Learning from edits to a minibinder against a bacterial antibiotic biosynthesis monooxygenase

The target is an antibiotic biosynthesis monooxygenase from Bacteria: MTAIKDIAKYIRKNPDTEEARIMQSLCESLEQGRAFDLGSIYNMKDKAYNLSIAFIDEWRFDRHVKSRRLGKYLAEKPEDNAAS
The binder is a minibinder, and its starting sequence is: SEELLREIREEVERIIRERLRGEKLYELEVEAVEEGGWIDVSIFVNVEKNGRNLLLIHHLGLPINSDDYEEVRRRVLEHVRSAARDVAEEILRN

Backbone model:
Amino acid sequence: MTAIKDIAKYIRKNPDTEEARIMQSLCESLEQGRAFDLGSIYNMKDKAYNLSIAFIDEWRFDRHVKSRRLGKYLAEKPEDNAAS
Amino acid sequence: SEELLREIREEVERIIRERLRGEKLYELEVEAVEEGGWIDVSIFVNVEKNGRNLLLIHHLGLPINSDDYEEVRRRVLEHVRSAARDVAEEILRN
Repeated sequence: MTAIKDIAKYIRKNPDTEEARIMQSLCESLEQGRAFDLGSIYNMKDKAYNLSIAFIDEWRFDRHVKSRRLGKYLAEKPEDNAAS
Repeated sequence: SEELLREIREEVERIIRERLRGEKLYELEVEAVEEGGWIDVSIFVNVEKNGRNLLLIHHLGLPINSDDYEEVRRRVLEHVRSAARDVAEEILRN
């Protein structure tokens, strides 16, 4: 839970950075069940790298991520189906 | 049922290992748990293919929606076999 919020916060705070683009790609790949090239995170700054690793680990072991929570945190604004 | 969960893990691992036998598989972990009328399956694959370090994590949830244990078992195993094949194909396509 914590890592998914932290990586989403980092992406929102750094919207036009290479790190944010790579982290966004990581999130999308894991959510869609697609293969992700781990080599793309090697050159990120330590903070972004550590967040990416923590996010991978949390995604691996925490089934509630499957409940579509990631999309909400990345968007900052919900899809706005307030009744649902 | 612990027997079904074990069988799920074994089937998924068997299929993925067989289909990726030509690749360098760094790690393959399959978790299966039963909770609240659902079976949750998680597949973690880390493999080297053509010099690239590929990561794939797949989650699926399967409802236990019948009292007929053997029918639930057959349906669940068919779904996880399909998921295992899809995971392997995604790796092979990259």
Nothing here was tested at the bench: the structures, and every effect on binding, are a model's predictions.

Take the starting design as the first reference. What happens with K49V/E90D, one mutation on strand 2 and the other on helix 2? The predicted effect is positive, and the double mutant becomes the new reference. In the old design, the binder's E90 sits against the target's R34 and hydrogen-bonds to the backbone of A35. D90 keeps both contacts and adds a salt bridge with R34. Nearby, the binder's L56 now reaches the target's G33, and N94 reaches A35. Aspartate keeps the negative charge on a shorter side chain, which probably suits this spot beside an arginine. Residue 49 has no steady target contact before or after, so its share in the gain is unknown.

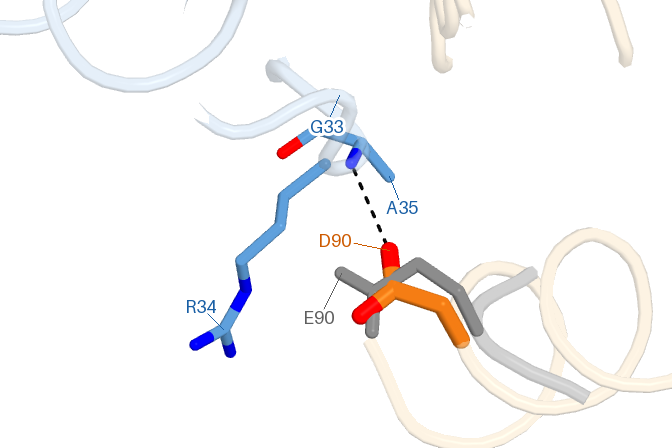
Close-up of E90D near the target's G33, R34 and A35, with the old side chain in gray, the new one orange and the target's residues blue. These views use one predicted model apiece and draw its polar contacts as dashes; the text follows the consensus of the predictions, so the two can differ.

Now move to strand 3 of the binder. What does L54M do? Predicted affinity falls sharply, and the reference stays as it is. In the reference, L54 rests against the target's D37. With M54, the model no longer settles on a trustworthy placement of the binder, so no new contacts can be read. Leucine and methionine are both nonpolar and similar in size, and the one contact with D37 doesn't explain so large a drop.

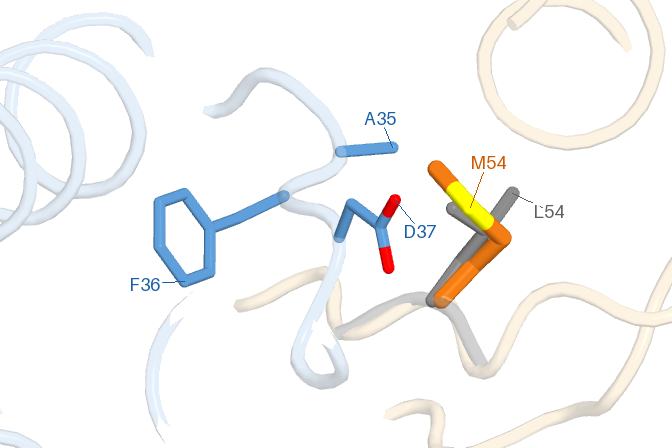
Close-up of L54M with the target's A35, F36 and D37.

Would an aromatic ring do at the same position, as in L54F? This mutation too is expected to reduce affinity greatly, so it is not carried forward. L54 again gives up its place against the target's D37, and F54 comes with no reliable pose to replace it. Phenylalanine is bulkier than leucine and may not fit here, though the contacts alone can't confirm that.

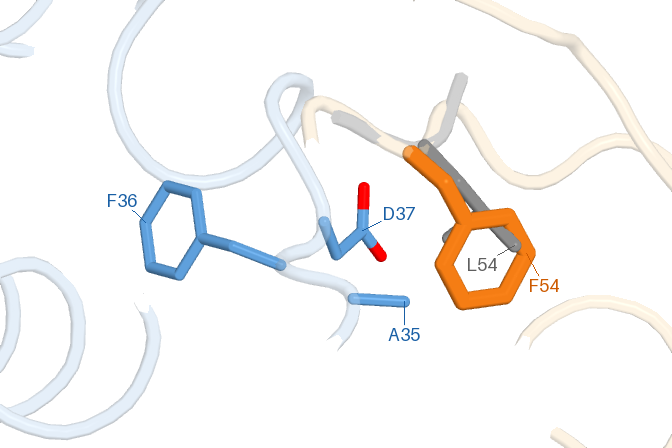
L54F laid onto the earlier design's pose, near the target's A35, F36 and D37.

Further along strand 3, how does the reference respond to L56H/I57L? The predicted effect is strongly negative, and the pair is dropped. In the reference, L56 lies against the target's G33, R34 and A35, while I57 covers L30, W59 and R60. The model can't place the double mutant with confidence. Histidine is more polar than leucine, which may suit L56's surroundings less well, but the round can't say which mutation does the harm.

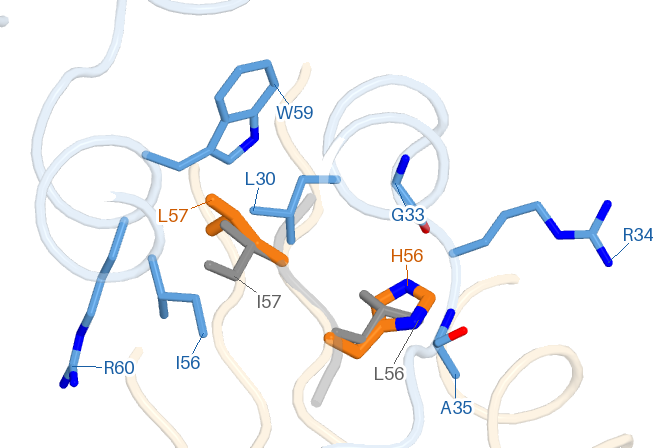
L56H and I57L laid onto the earlier design's pose, with the target's L30, G33, R34, A35, I56, W59 and R60.

What if position 57 changes alone, to threonine, in I57T? Predicted affinity drops by a large margin, and the reference holds. I57 touches the target's L30, W59 and R60, a largely nonpolar patch with an arginine at its side. No dependable contacts are modelled for T57. Threonine is smaller and more polar than isoleucine, so it probably covers this patch less well.

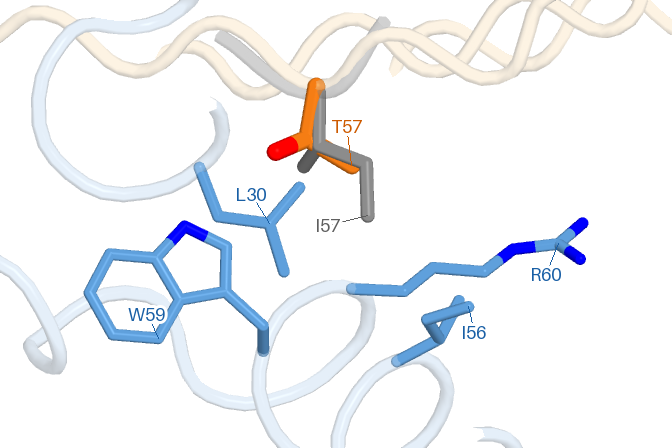
I57T laid onto the earlier design's pose, beside the target's L30, I56, W59 and R60.

Consider next L54P/I91A, which pairs strand 3 with helix 2. Does the binder accept it? It is expected to reduce affinity heavily, and neither mutation is kept. L54 contacts the target's D37, whereas I91 only grazes A35; in the double mutant, the model is unsure where the binder sits at all. Proline generally disrupts strands, which is a likely source of trouble, but I91A is never separated from it here.

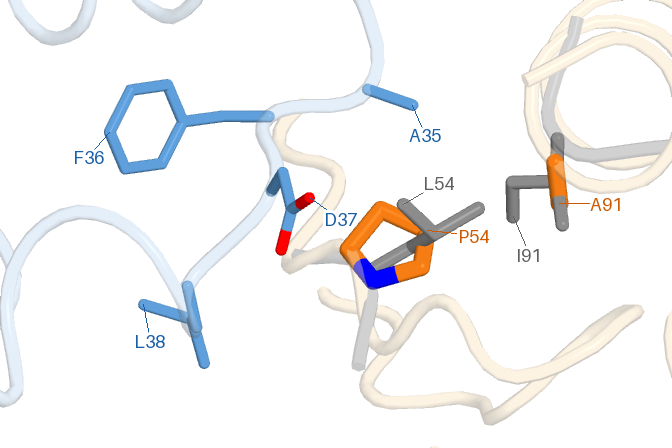
L54P and I91A laid onto the earlier design's pose, near the target's A35, F36, D37 and L38.

Can two nonpolar swaps, F44L/L54I, be made together on strands 2 and 3? Predicted affinity again falls a long way, and the reference is unchanged. F44 lies against the target's R60 and L54 against D37, and neither contact can be traced in the mutant, whose pose is uncertain. Leucine lacks the aromatic ring that F44 offers to the arginine, which may matter. Still, the blame can't be divided between the two mutations.

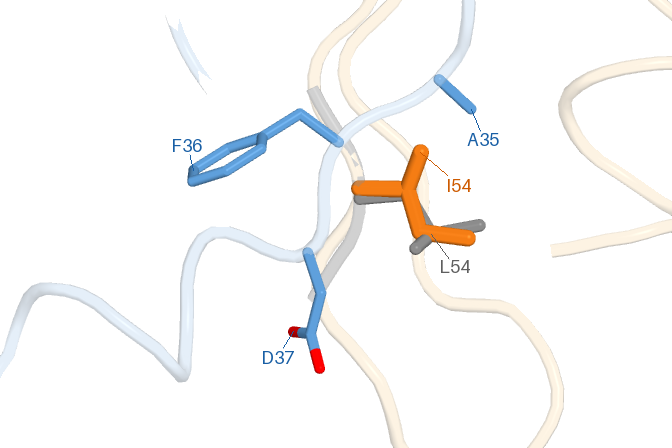
Close-up of L54I with the target's A35, F36 and D37.

At the loop that ends the binder, what does N94V change? Hardly anything: predicted affinity stays about level, and the reference is retained. N94 sits against the target's A35, and V94 makes only a marginal contact there. Since weakening this contact costs so little in the prediction, it probably contributes little to binding.

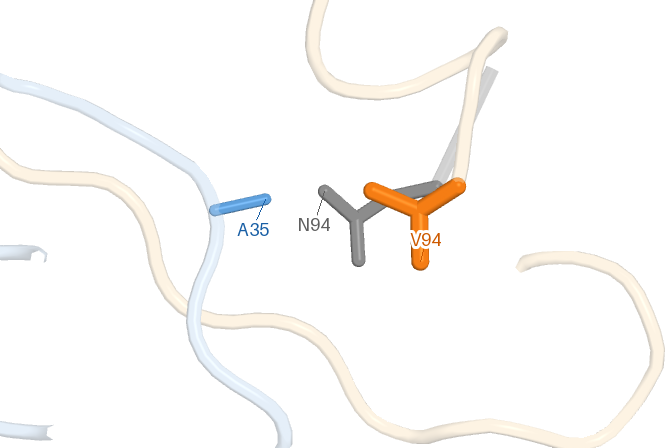
Close-up of N94V beside the target's A35.

On strand 1, E29R reverses a charge. How does the prediction respond? The predicted effect is close to neutral, and the mutation is not adopted. E29 forms a salt bridge with the target's R60, while R29 places a second positive charge near that arginine. Like charges repel, so a loss would be the natural guess. Perhaps the binder's E27, which also pairs with R60 in the reference, makes up for it.

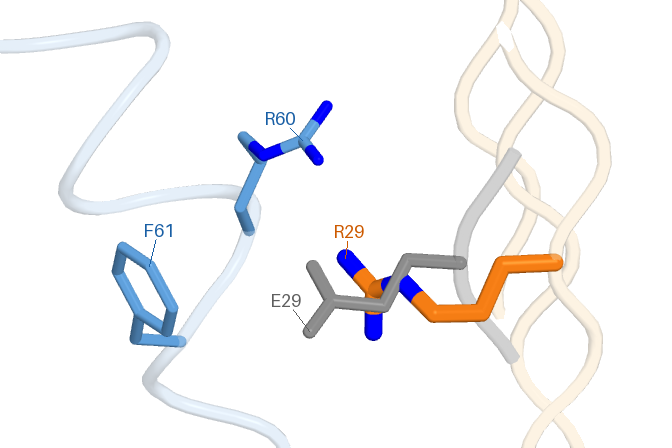
Close-up of E29R with the target's R60 and F61.

Back on strand 3, what follows when a charged side chain is cut short, as in R52A? Predicted affinity falls drastically, and the reference stands. R52 forms a salt bridge with the target's D37. Alanine has no charge to offer that aspartate, and the model finds no convincing pose for the mutant. Losing the charge pair is a plausible reason for the drop.

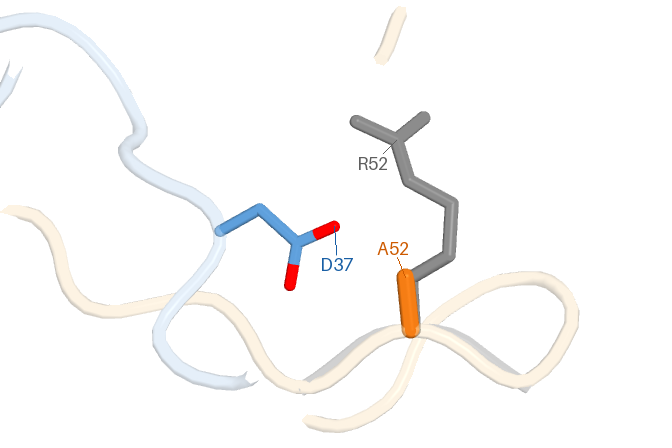
R52A laid onto the earlier design's pose, near the target's D37.

What about two tyrosines on the same strand, R52Y/I57Y? The pair is expected to reduce affinity severely and goes no further. The reference has R52 paired with the target's D37, and I57 against L30, W59 and R60. With both replaced, the binder's placement can't be trusted. Tyrosine carries no positive charge for D37 and is larger than isoleucine, so either mutation could be at fault, and this round doesn't tell them apart.

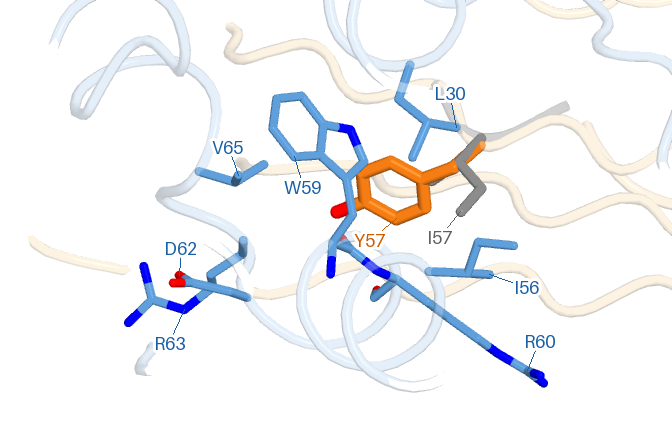
I57Y laid onto the earlier design's pose, among the target's L30, I56, W59, R60, D62, R63 and V65.

Near the end of strand 1, is E35V tolerated? Not well: the predicted effect is negative, clearly though not drastically, and the reference is kept. E35 makes a salt bridge with the target's R63, and V35 has no steady contact with the target. Valine is uncharged and can't pair with an arginine, which fits the loss.

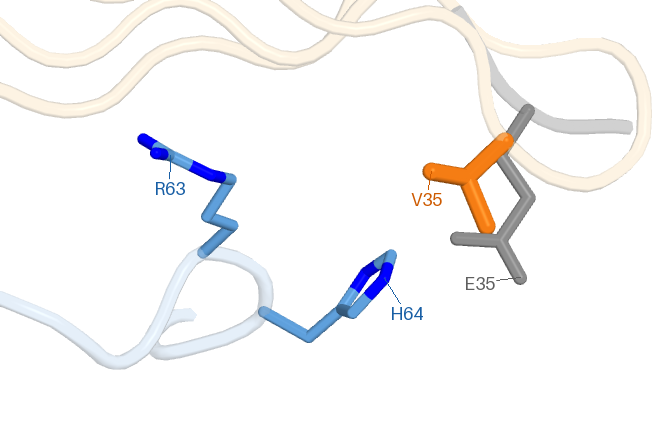
Close-up of E35V with the target's R63 and H64.

Suppose tyrosine is placed at position 52 only, as R52Y. Is that enough to matter? Yes: predicted affinity collapses with this one mutation, and the reference remains. The salt bridge from R52 to the target's D37 has no charged replacement, and the model can't position the mutant reliably. As with alanine, the missing positive charge is the likeliest reason. In the earlier pair, then, R52Y was damaging by itself, while the effect of I57Y alone stays unknown.

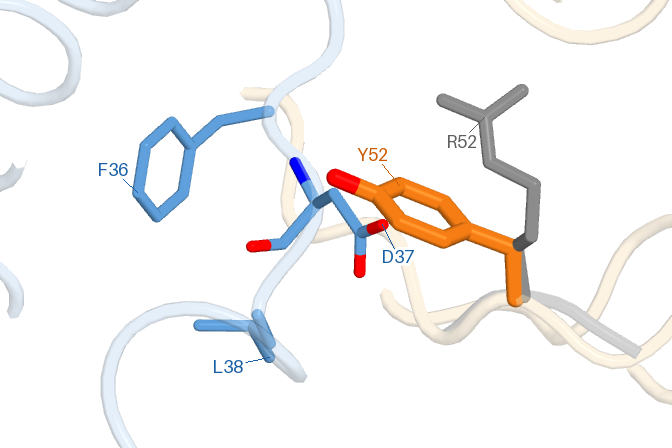
R52Y laid onto the earlier design's pose, near the target's F36, D37 and L38.

E27 is the other strand 1 acid facing the target's R60. What does E27Q do? Predicted affinity barely moves, and the reference carries on. The salt bridge between E27 and R60 is gone, Q27 has only a faint contact with that arginine, and the binder's N94 also loses its contact with A35. Glutamine is similar in size but uncharged. E29 may still satisfy R60, which would explain why so little changes.

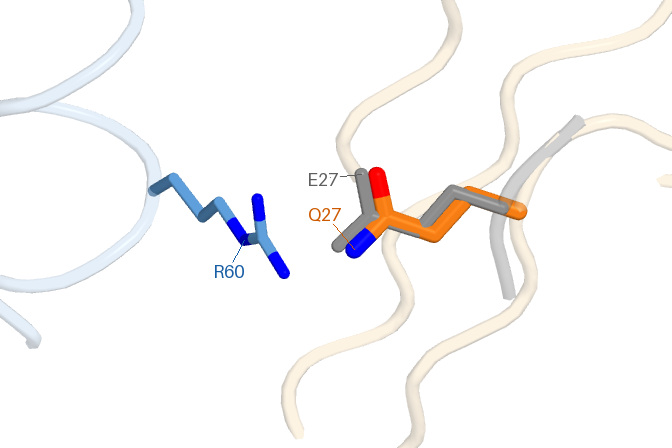
Close-up of E27Q beside the target's R60.

How does the reference take F44L/D90W, a change on strand 2 joined to one on helix 2? The predicted effect is strongly negative, and both mutations are discarded. F44 contacts the target's R60. D90 touches R34, forms a salt bridge with it and hydrogen-bonds to the backbone of A35. No firm pose emerges for the mutant. Tryptophan is large and uncharged, so it can't replace the acid's pairing with R34, but F44L may share the blame.

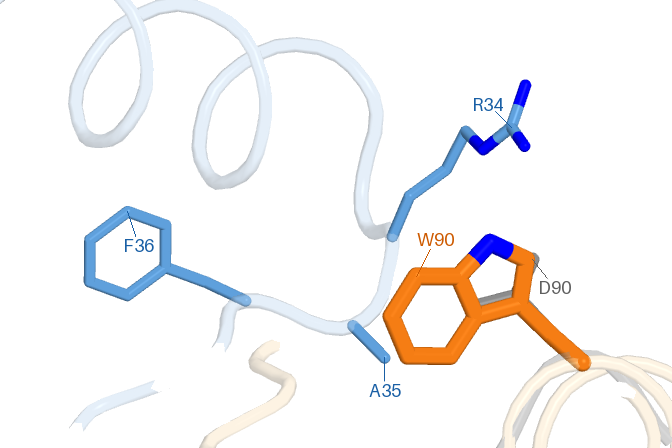
D90W laid onto the earlier design's pose, near the target's R34, A35 and F36.

What does H58K bring to strand 3? This mutation is expected to enhance affinity, and it joins K49V and E90D in the reference. H58 has only a slight contact with the target's G33, and K58 touches Q32 and G33 just as lightly. Such faint contacts don't explain the gain.

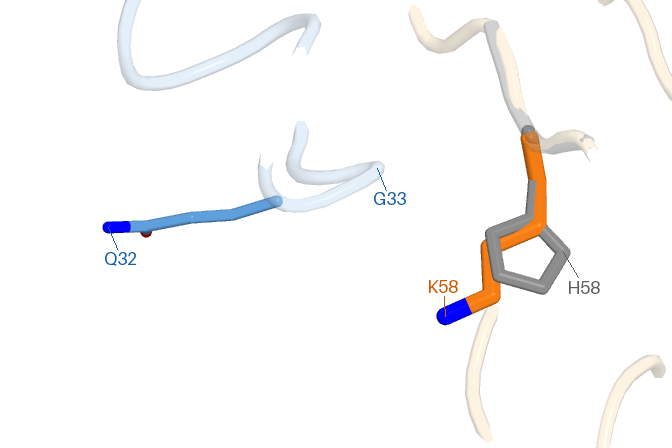
Close-up of H58K with the target's Q32 and G33.

The best design overall therefore carries K49V, E90D and H58K, and its predicted affinity is far above that of the starting design: SEELLREIREEVERIIRERLRGEKLYELEVEAVEEGGWIDVSIFVNVEVNGRNLLLIKHLGLPINSDDYEEVRRRVLEHVRSAARDVAEDILRN

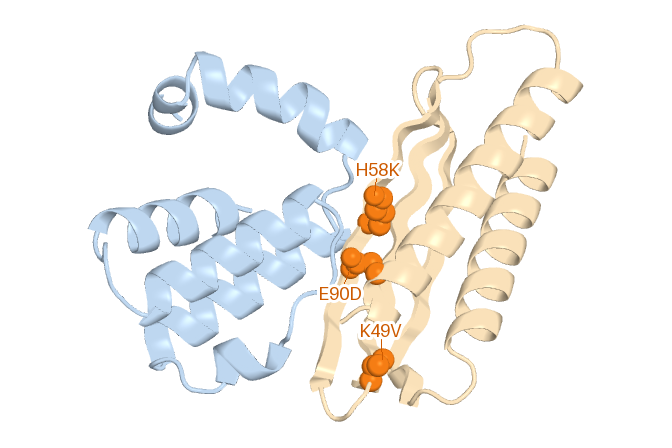
The whole final complex, with the target pale blue, the binder pale orange and the side chains that differ from the start shown as orange spheres.

What does this target want from a binder? The predictions favor a strand 3 that is left largely alone. Position 52 needs a positive charge for the target's D37, since both alanine and tyrosine fail there. Position 54 favors leucine: methionine and phenylalanine each fail alone, and proline and isoleucine fail in company, for reasons the contacts leave open. Position 57 should stay isoleucine against L30, W59 and R60; threonine is harmful by itself, while leucine and tyrosine were only tried beside other mutations. N53, L55 and H59 also contact the target in the model but were never changed, so their importance is untested.

Around the edge, the target's arginines favor acids. Glutamate at 35 suits R63, and aspartate at 90 appears to suit R34, though it arrived together with K49V. At R60, E27 and E29 can each be replaced singly at little predicted cost, but no round removes both. F44 and L56 also touch the target, and their replacements lost only in pairs, so keeping them is the cautious choice. N94 tolerates valine, and lysine at 58 is favored without a clear reason. Above all, avoid removing the charge at 52, swapping the leucine at 54, or putting a small polar residue at 57.